# Swapping residues in a minibinder against a cupin protein

The target is a Cupin type-2 domain-containing protein from Actinomycetes.

Target sequence: MSPIDLFDRAVHLLPDGTVESGERRMATDGGGWQLAVFHVDSDADVHAEHWEMHPASDEAVCCLRGSLRLYLRPDIAGAPETTVHLTAGTAFLVPRRRWHRFELDEPSDIMSIGLRGGTRQEPV

Starting minibinder: NEEEEEELLEEVKSQYSFLQSHAKHVIKRIKSSPKLSKKTKKKKIKEIKKDMVSLKKAYKKVLKNPKAYAKEFFKKANSILSKLITFINKHL

All structures and outcomes here are computed predictions, and none has been tested in the laboratory.

## 1. E10L

Problem: Binder E10, in helix 1, only grazes target R120. What does E10L do?

Solution: Computed binding stays about level. Leucine packs against R120, but the added contact apparently counts for little. The starting design remains the baseline.

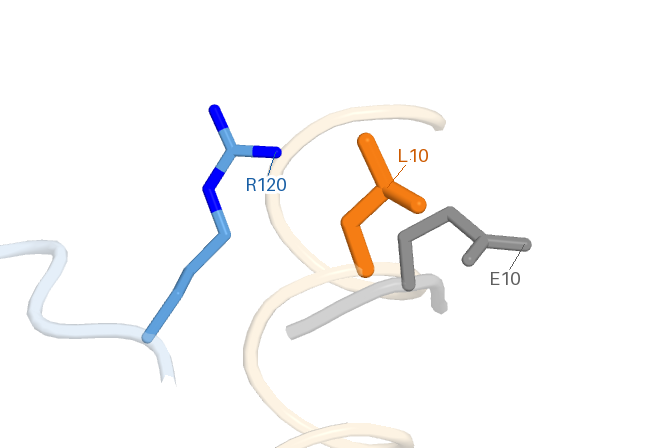
E10L beside target R120, with the old side chain gray, the new one orange and target residues blue. Here and below, any dashes link polar atoms that lie close in one sampled model; only those that persist from model to model count as bonds in the text.

## 2. S21A

Problem: Binder S21, also in helix 1, lightly brushes target H50. How does S21A fare?

Solution: Computed binding hardly moves, so the baseline stands. Alanine makes no lasting target contact, suggesting that the serine hydroxyl contributes little.

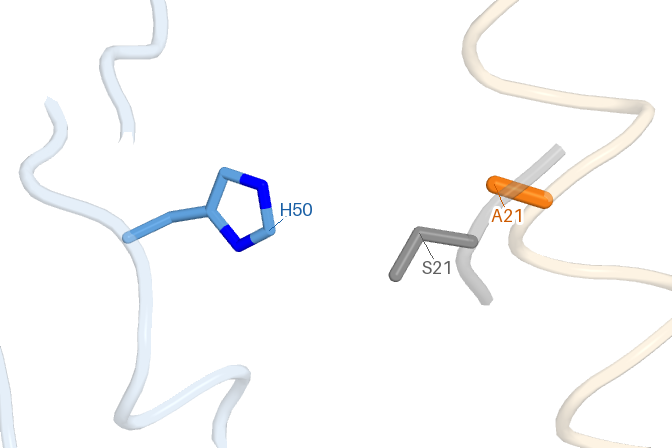
S21A near target H50.

## 3. Q15L

Problem: Binder Q15, in helix 1, rests against target M26. What follows from Q15L?

Solution: Computed binding goes up sharply, and this variant becomes the baseline. Leucine packs on target A27. Binder N78 also reaches A27, and I85 picks up M26 as F18 and L19 leave it. A nonpolar side chain probably suits this greasy stretch of target loop better than an amide, which is costly to strip of water.

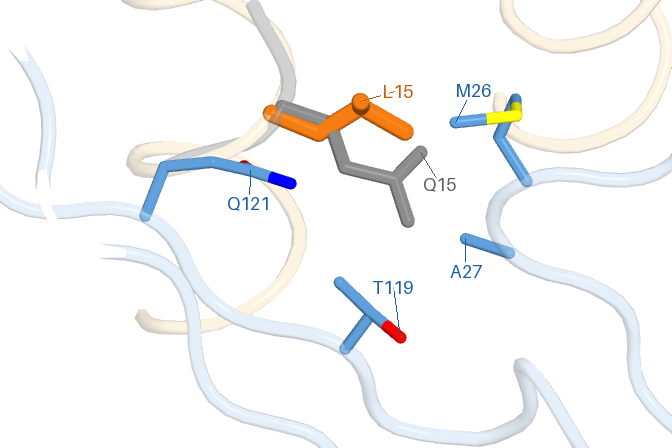
Q15L with target M26, A27, T119 and Q121.

## 4. N1S + S14N + K90H

Problem: Binder N1 has no regular target partner, S14 hydrogen-bonds to target Q121, and K90 forms a salt bridge with target D5 while packing on F7. What happens with N1S + S14N + K90H?

Solution: Computed binding goes down, and the swaps are dropped. S1 stays free and N14 barely reaches Q121. H90 keeps F7 but trades the salt bridge for a hydrogen bond. Weaker polar contacts at 14 and 90 may explain the decline, though neither swap is isolated.

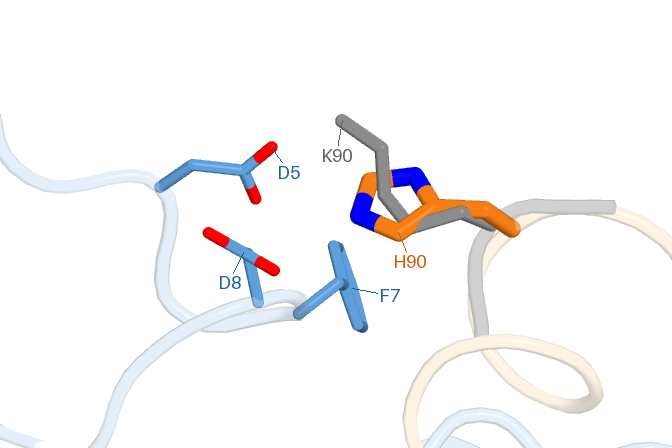
K90H with target D5, F7 and D8.

## 5. F18L + R29A + N78D

Problem: Binder F18 packs on target H47, H50 and Q121, and R29 forms salt bridges with target D41 and D45. Binder N78, in helix 3, lies against target R25, A27 and T28, hydrogen-bonding to the M26 and A27 backbone. How does F18L + R29A + N78D compare?

Solution: Computed binding goes down steeply, leaving the baseline in place. The binder shifts on the target. L18 keeps the same partners and D78 adds hydrogen bonds to T28, but A29 loses both salt bridges and binder H25 loses its bond to D45. Releasing the acidic pair is a plausible cause, although the other swaps may contribute.

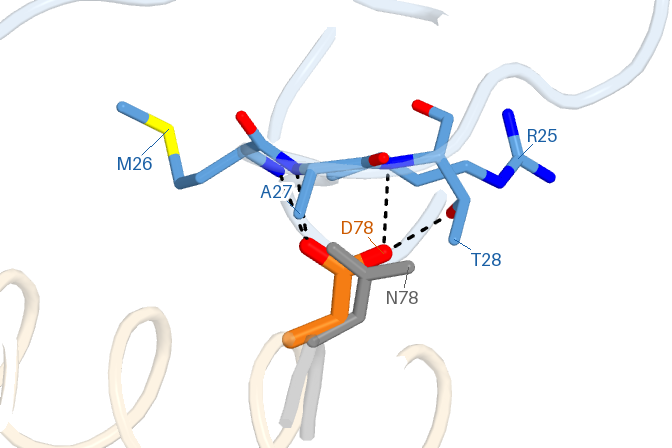
N78D along target R25, M26, A27 and T28.

## 6. S79H

Problem: Binder S79, in helix 3, makes glancing contact with target E23. Does S79H matter?

Solution: Computed binding is essentially unchanged, and serine stays. Histidine hydrogen-bonds to E23, but such a bond may merely replace one with water.

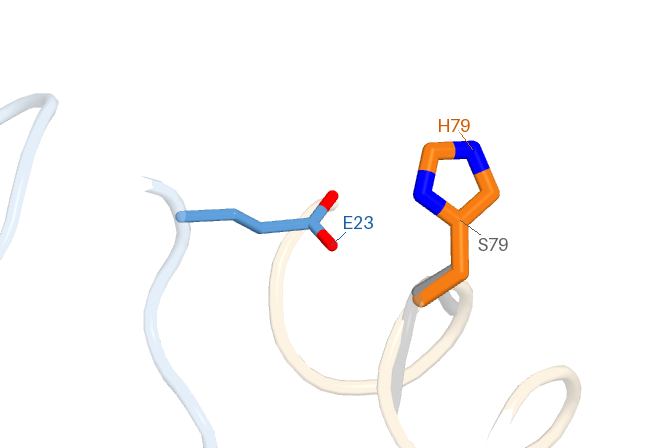
S79H beside target E23.

## 7. I85L

Problem: Binder I85, in helix 3, nestles against target R24, M26 and F38. What is the effect of I85L?

Solution: Computed binding goes down, so isoleucine is retained. Leucine keeps R24 and F38 but leaves M26, which binder L15 and F18 now touch. Binder N89 loses its packing on F38 and its hydrogen bond to the V37 backbone. Leucine branches farther from the main chain, a shape that may disturb the neighboring contacts.

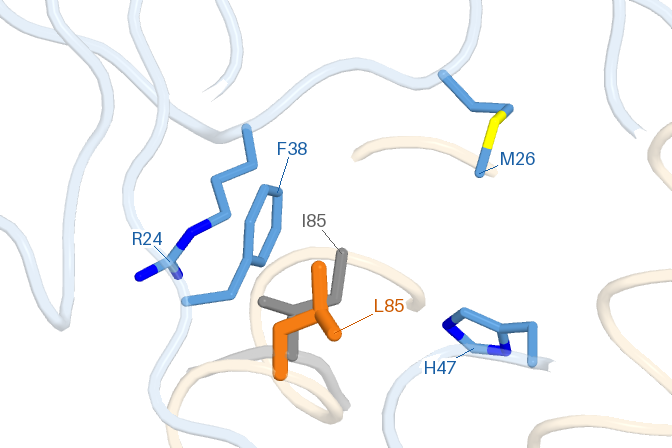
I85L among target R24, M26, F38 and H47.

## 8. E10D

Problem: Binder E10 sits at the fringe of target R120. What comes of shortening it with E10D?

Solution: There is no real change in computed binding, or any change of baseline. Aspartate also just skims R120. Together with E10L, this suggests a tolerant position.

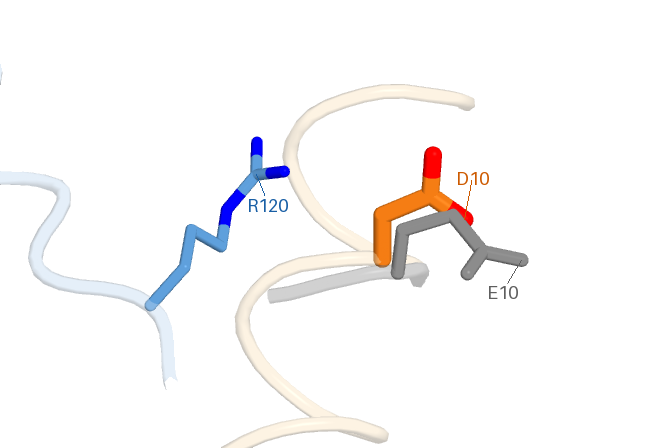
E10D near target R120.

## 9. R29H + N78I + S82Q + I88K

Problem: Binder R29 pairs with target D41 and D45, and N78 bonds to the target backbone at M26 and A27. Binder S82 packs on target E23, while I88 grazes H39 and D45. Where does R29H + N78I + S82Q + I88K lead?

Solution: Computed binding goes down a long way, and the variant is discarded. It has no dependable placement on the target, so its contacts cannot be read. Histidine is mostly uncharged and isoleucine's side chain cannot hydrogen-bond, so two polar anchors may be lost together.

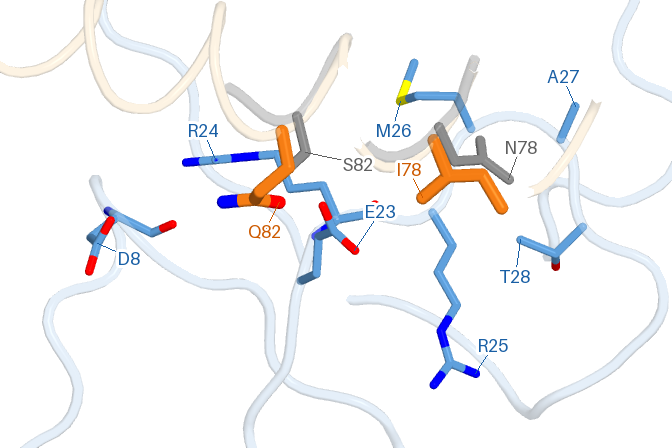
N78I and S82Q laid onto the earlier design's pose, with target D8 and E23 through T28.

## 10. E11W + F18H + S79A

Problem: Binder E11 packs on target G118 and R120, F18 on target H47, H50 and Q121, and S79 scarcely meets target E23. What does E11W + F18H + S79A bring?

Solution: Computed binding goes down, and the baseline holds. W11 adds target D29 to its partners and A79 still skims E23, but H18 keeps only H47. The smaller, more polar ring at 18 may be responsible, though the bulky tryptophan cannot be excluded.

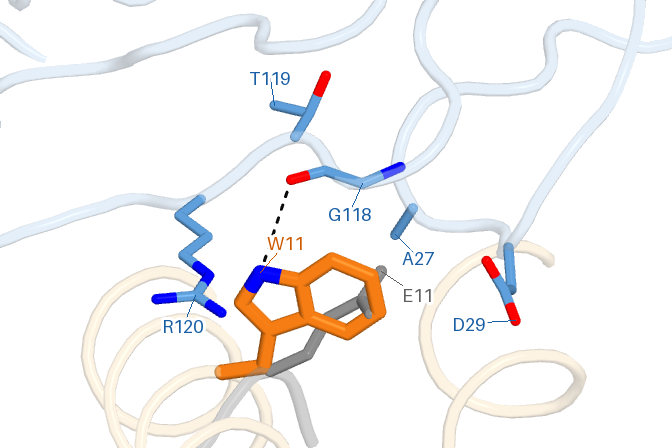
E11W with target A27, D29, G118, T119 and R120.

## 11. R29Q + N78L + L81K + I88L

Problem: Binder R29 bridges target D41 and D45, N78 holds the target's M26–A27 backbone, L81 packs on M26, and I88 brushes target H39 and D45. How does R29Q + N78L + L81K + I88L turn out?

Solution: Computed binding goes down heavily, and nothing is kept. The prediction settles on no reliable arrangement. Losing the charge at 29 and the amide at 78 could both matter, as could placing a charge beside M26.

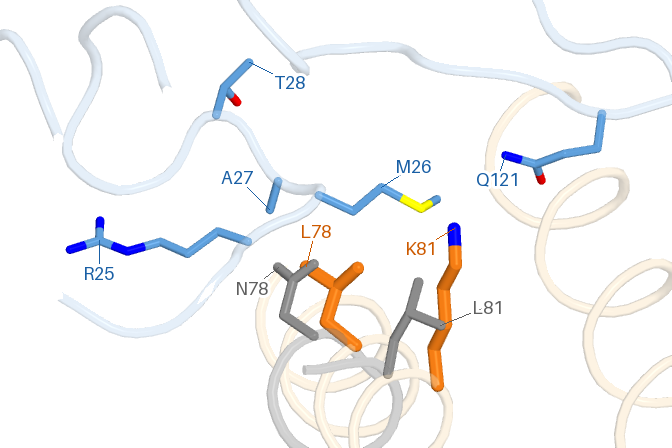
N78L and L81K with target R25, M26, A27, T28 and Q121.

## 12. E7D + S14R + R29E + L81F

Problem: Binder E7 makes a backbone hydrogen bond with target R120, and S14 bonds to target Q121. Binder R29 pairs with target D41 and D45, and L81 rests on target M26. What results from E7D + S14R + R29E + L81F?

Solution: Computed binding goes down markedly, so the baseline continues. How the variant docks is uncertain. Repulsion is a reasonable guess, since E29 would face two aspartates and R14 would lie near R120, but no single swap can be blamed.

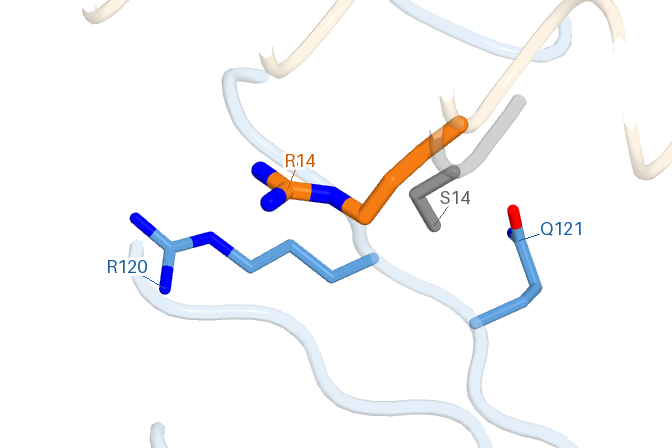
S14R beside target R120 and Q121.

## 13. L81K

Problem: Binder L81, in helix 3, leans on target M26. What does L81K do alone?

Solution: Computed binding goes down, and leucine stays. Lysine still packs on M26 and hydrogen-bonds to target H47, while binder H22 loses its own bond to H47. The swap seems to exchange one bond for another while bringing a charge into nonpolar surroundings.

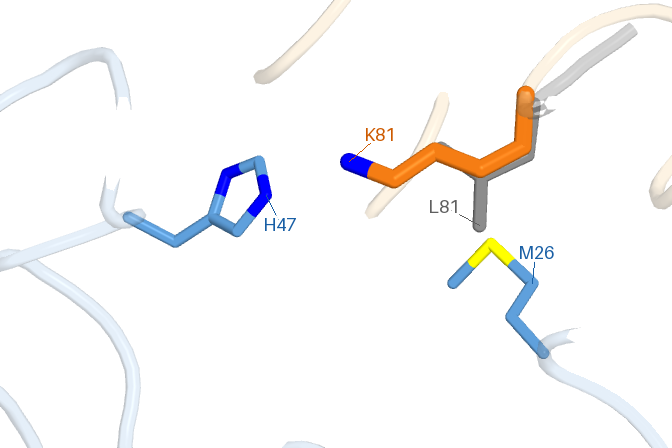
L81K with target M26 and H47.

## 14. S14N + S21M + R29K + S82D

Problem: Binder S14 bonds to target Q121, S21 grazes target H50, R29 pairs with target D41 and D45, and S82 packs on target E23. What is the outcome of S14N + S21M + R29K + S82D?

Solution: Computed binding goes up, and all four swaps enter the baseline. N14 packs on R120 and keeps the bond to the Q121 backbone, M21 packs on H47 and H50, and K29 preserves both salt bridges. D82 gains a salt bridge and backbone hydrogen bonds with target R24, despite the like charge of nearby E23. The new contacts at 21 and 82 are plausible contributors, but credit cannot be divided. S14N also appears in variant 4, so its own value is unclear.

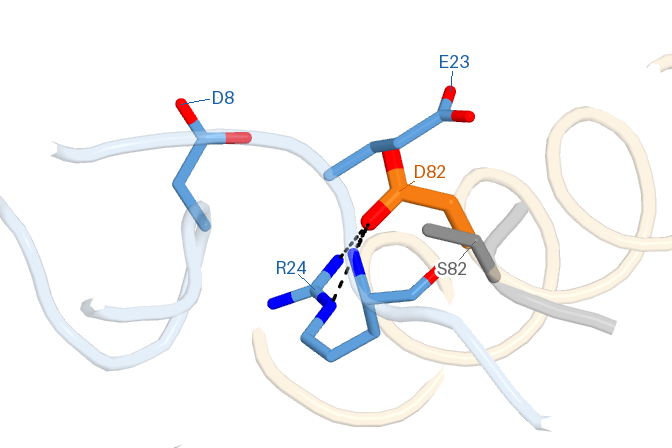
S82D with target D8, E23 and R24.

## 15. L15F

Problem: In the current baseline, binder L15 packs on target M26. How does L15F perform?

Solution: Computed binding goes up, and phenylalanine is carried forward. Its ring covers both M26 and A27. Binder N14 gains hydrogen bonds to target Q121 and the T119 backbone, although L81 loses its packing on M26. As with Q15L, more nonpolar coverage of this loop likely helps.

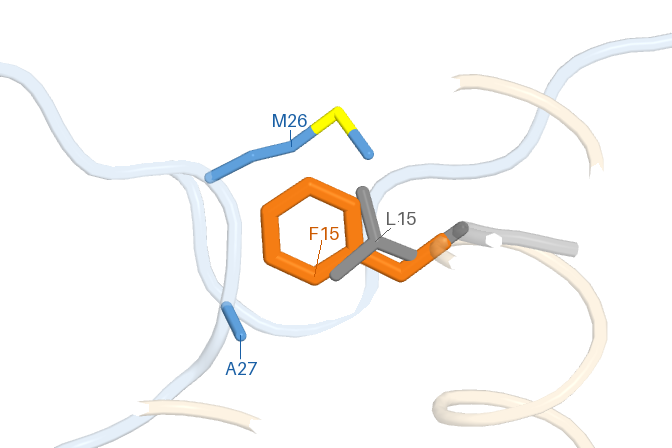
L15F against target M26 and A27.

## 16. E10N + F15L + K29Q

Problem: Binder E10 skims target R120, F15 spans target M26 and A27, and K29 pairs with target D41 and D45. What happens with E10N + F15L + K29Q?

Solution: Computed binding goes down substantially, and the swaps are set aside. N10 has no stable partner, L15 covers only M26, and Q29 merely brushes S42 and D45. Undoing L15F probably accounts for part of the fall, and losing the salt bridges may add to it.

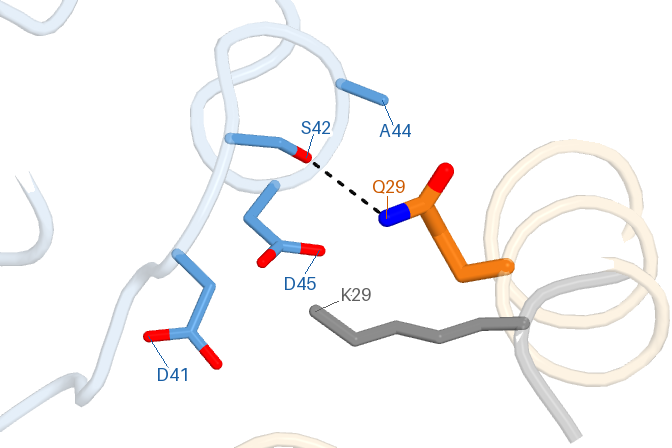
K29Q with target D41, S42, A44 and D45.

## 17. L81Y + I85V + H91L

Problem: Binder L81 now only grazes target R25 and M26, I85 packs on target R24 and F38, and H91 has no consistent target contact. What does L81Y + I85V + H91L do?

Solution: Computed binding goes up, making this variant the baseline. Y81 packs on R24, R25 and M26, V85 keeps R24 and F38, and L91 stays clear of the target. Binder I88 gains packing on D45, while N14 gives up the bonds it gained with L15F. Tyrosine's broad contact may help, and valine shares isoleucine's branching near the main chain, but neither swap is tested alone.

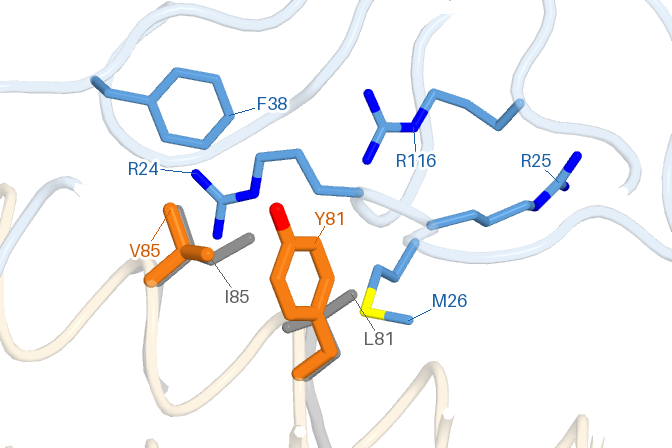
L81Y and I85V with target R24, R25, M26, F38 and R116.

## The best design and what the predictions favor

Variant 17 is the best overall, with a confidently modelled interface and computed binding far above the start. It carries S14N + Q15F + S21M + R29K + L81Y + S82D + I85V + H91L.

Final sequence: NEEEEEELLEEVKNFYSFLQMHAKHVIKKIKSSPKLSKKTKKKKIKEIKKDMVSLKKAYKKVLKNPKAYAKEFFKKANSIYDKLVTFINKLL

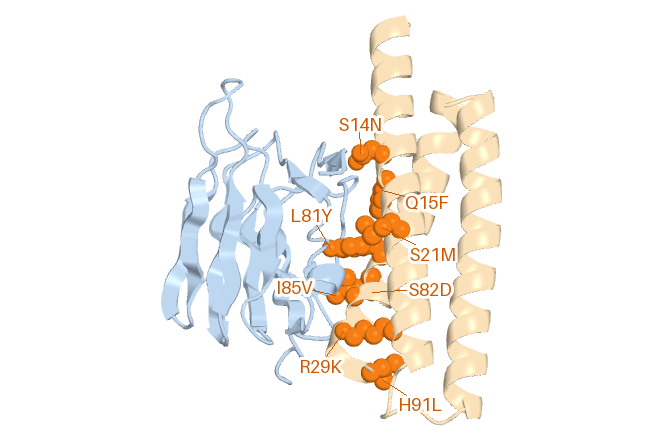
The final complex, with the target pale blue, the binder pale orange and side chains that differ from the start as orange spheres.

The predictions favor nonpolar coverage of the target loop around M26 and A27. The clearest evidence is at binder position 15, where single swaps rank phenylalanine above leucine and leucine above glutamine. Tyrosine at 81 fits the same loop, while F18 and M21 pack around target H47. At 85, against target R24 and F38, isoleucine or valine appears suitable.

Around this packing, the predictions favor matched polar groups. Arginine or lysine at binder 29 meets target D41 and D45. Every variant lacking that charge falls sharply, although each carries other swaps. The best design also pairs D82 with target R24 and K90 with target D5, and uses N14, N78 and N89 to hydrogen-bond to the target backbone. Single swaps at 10 and 79 make little difference.

The predictions argue against lysine at binder 81 and leucine at 85. Less directly, they warn against a neutral or acidic residue at 29, a nonpolar one at 78, and replacing the phenylalanine at 18.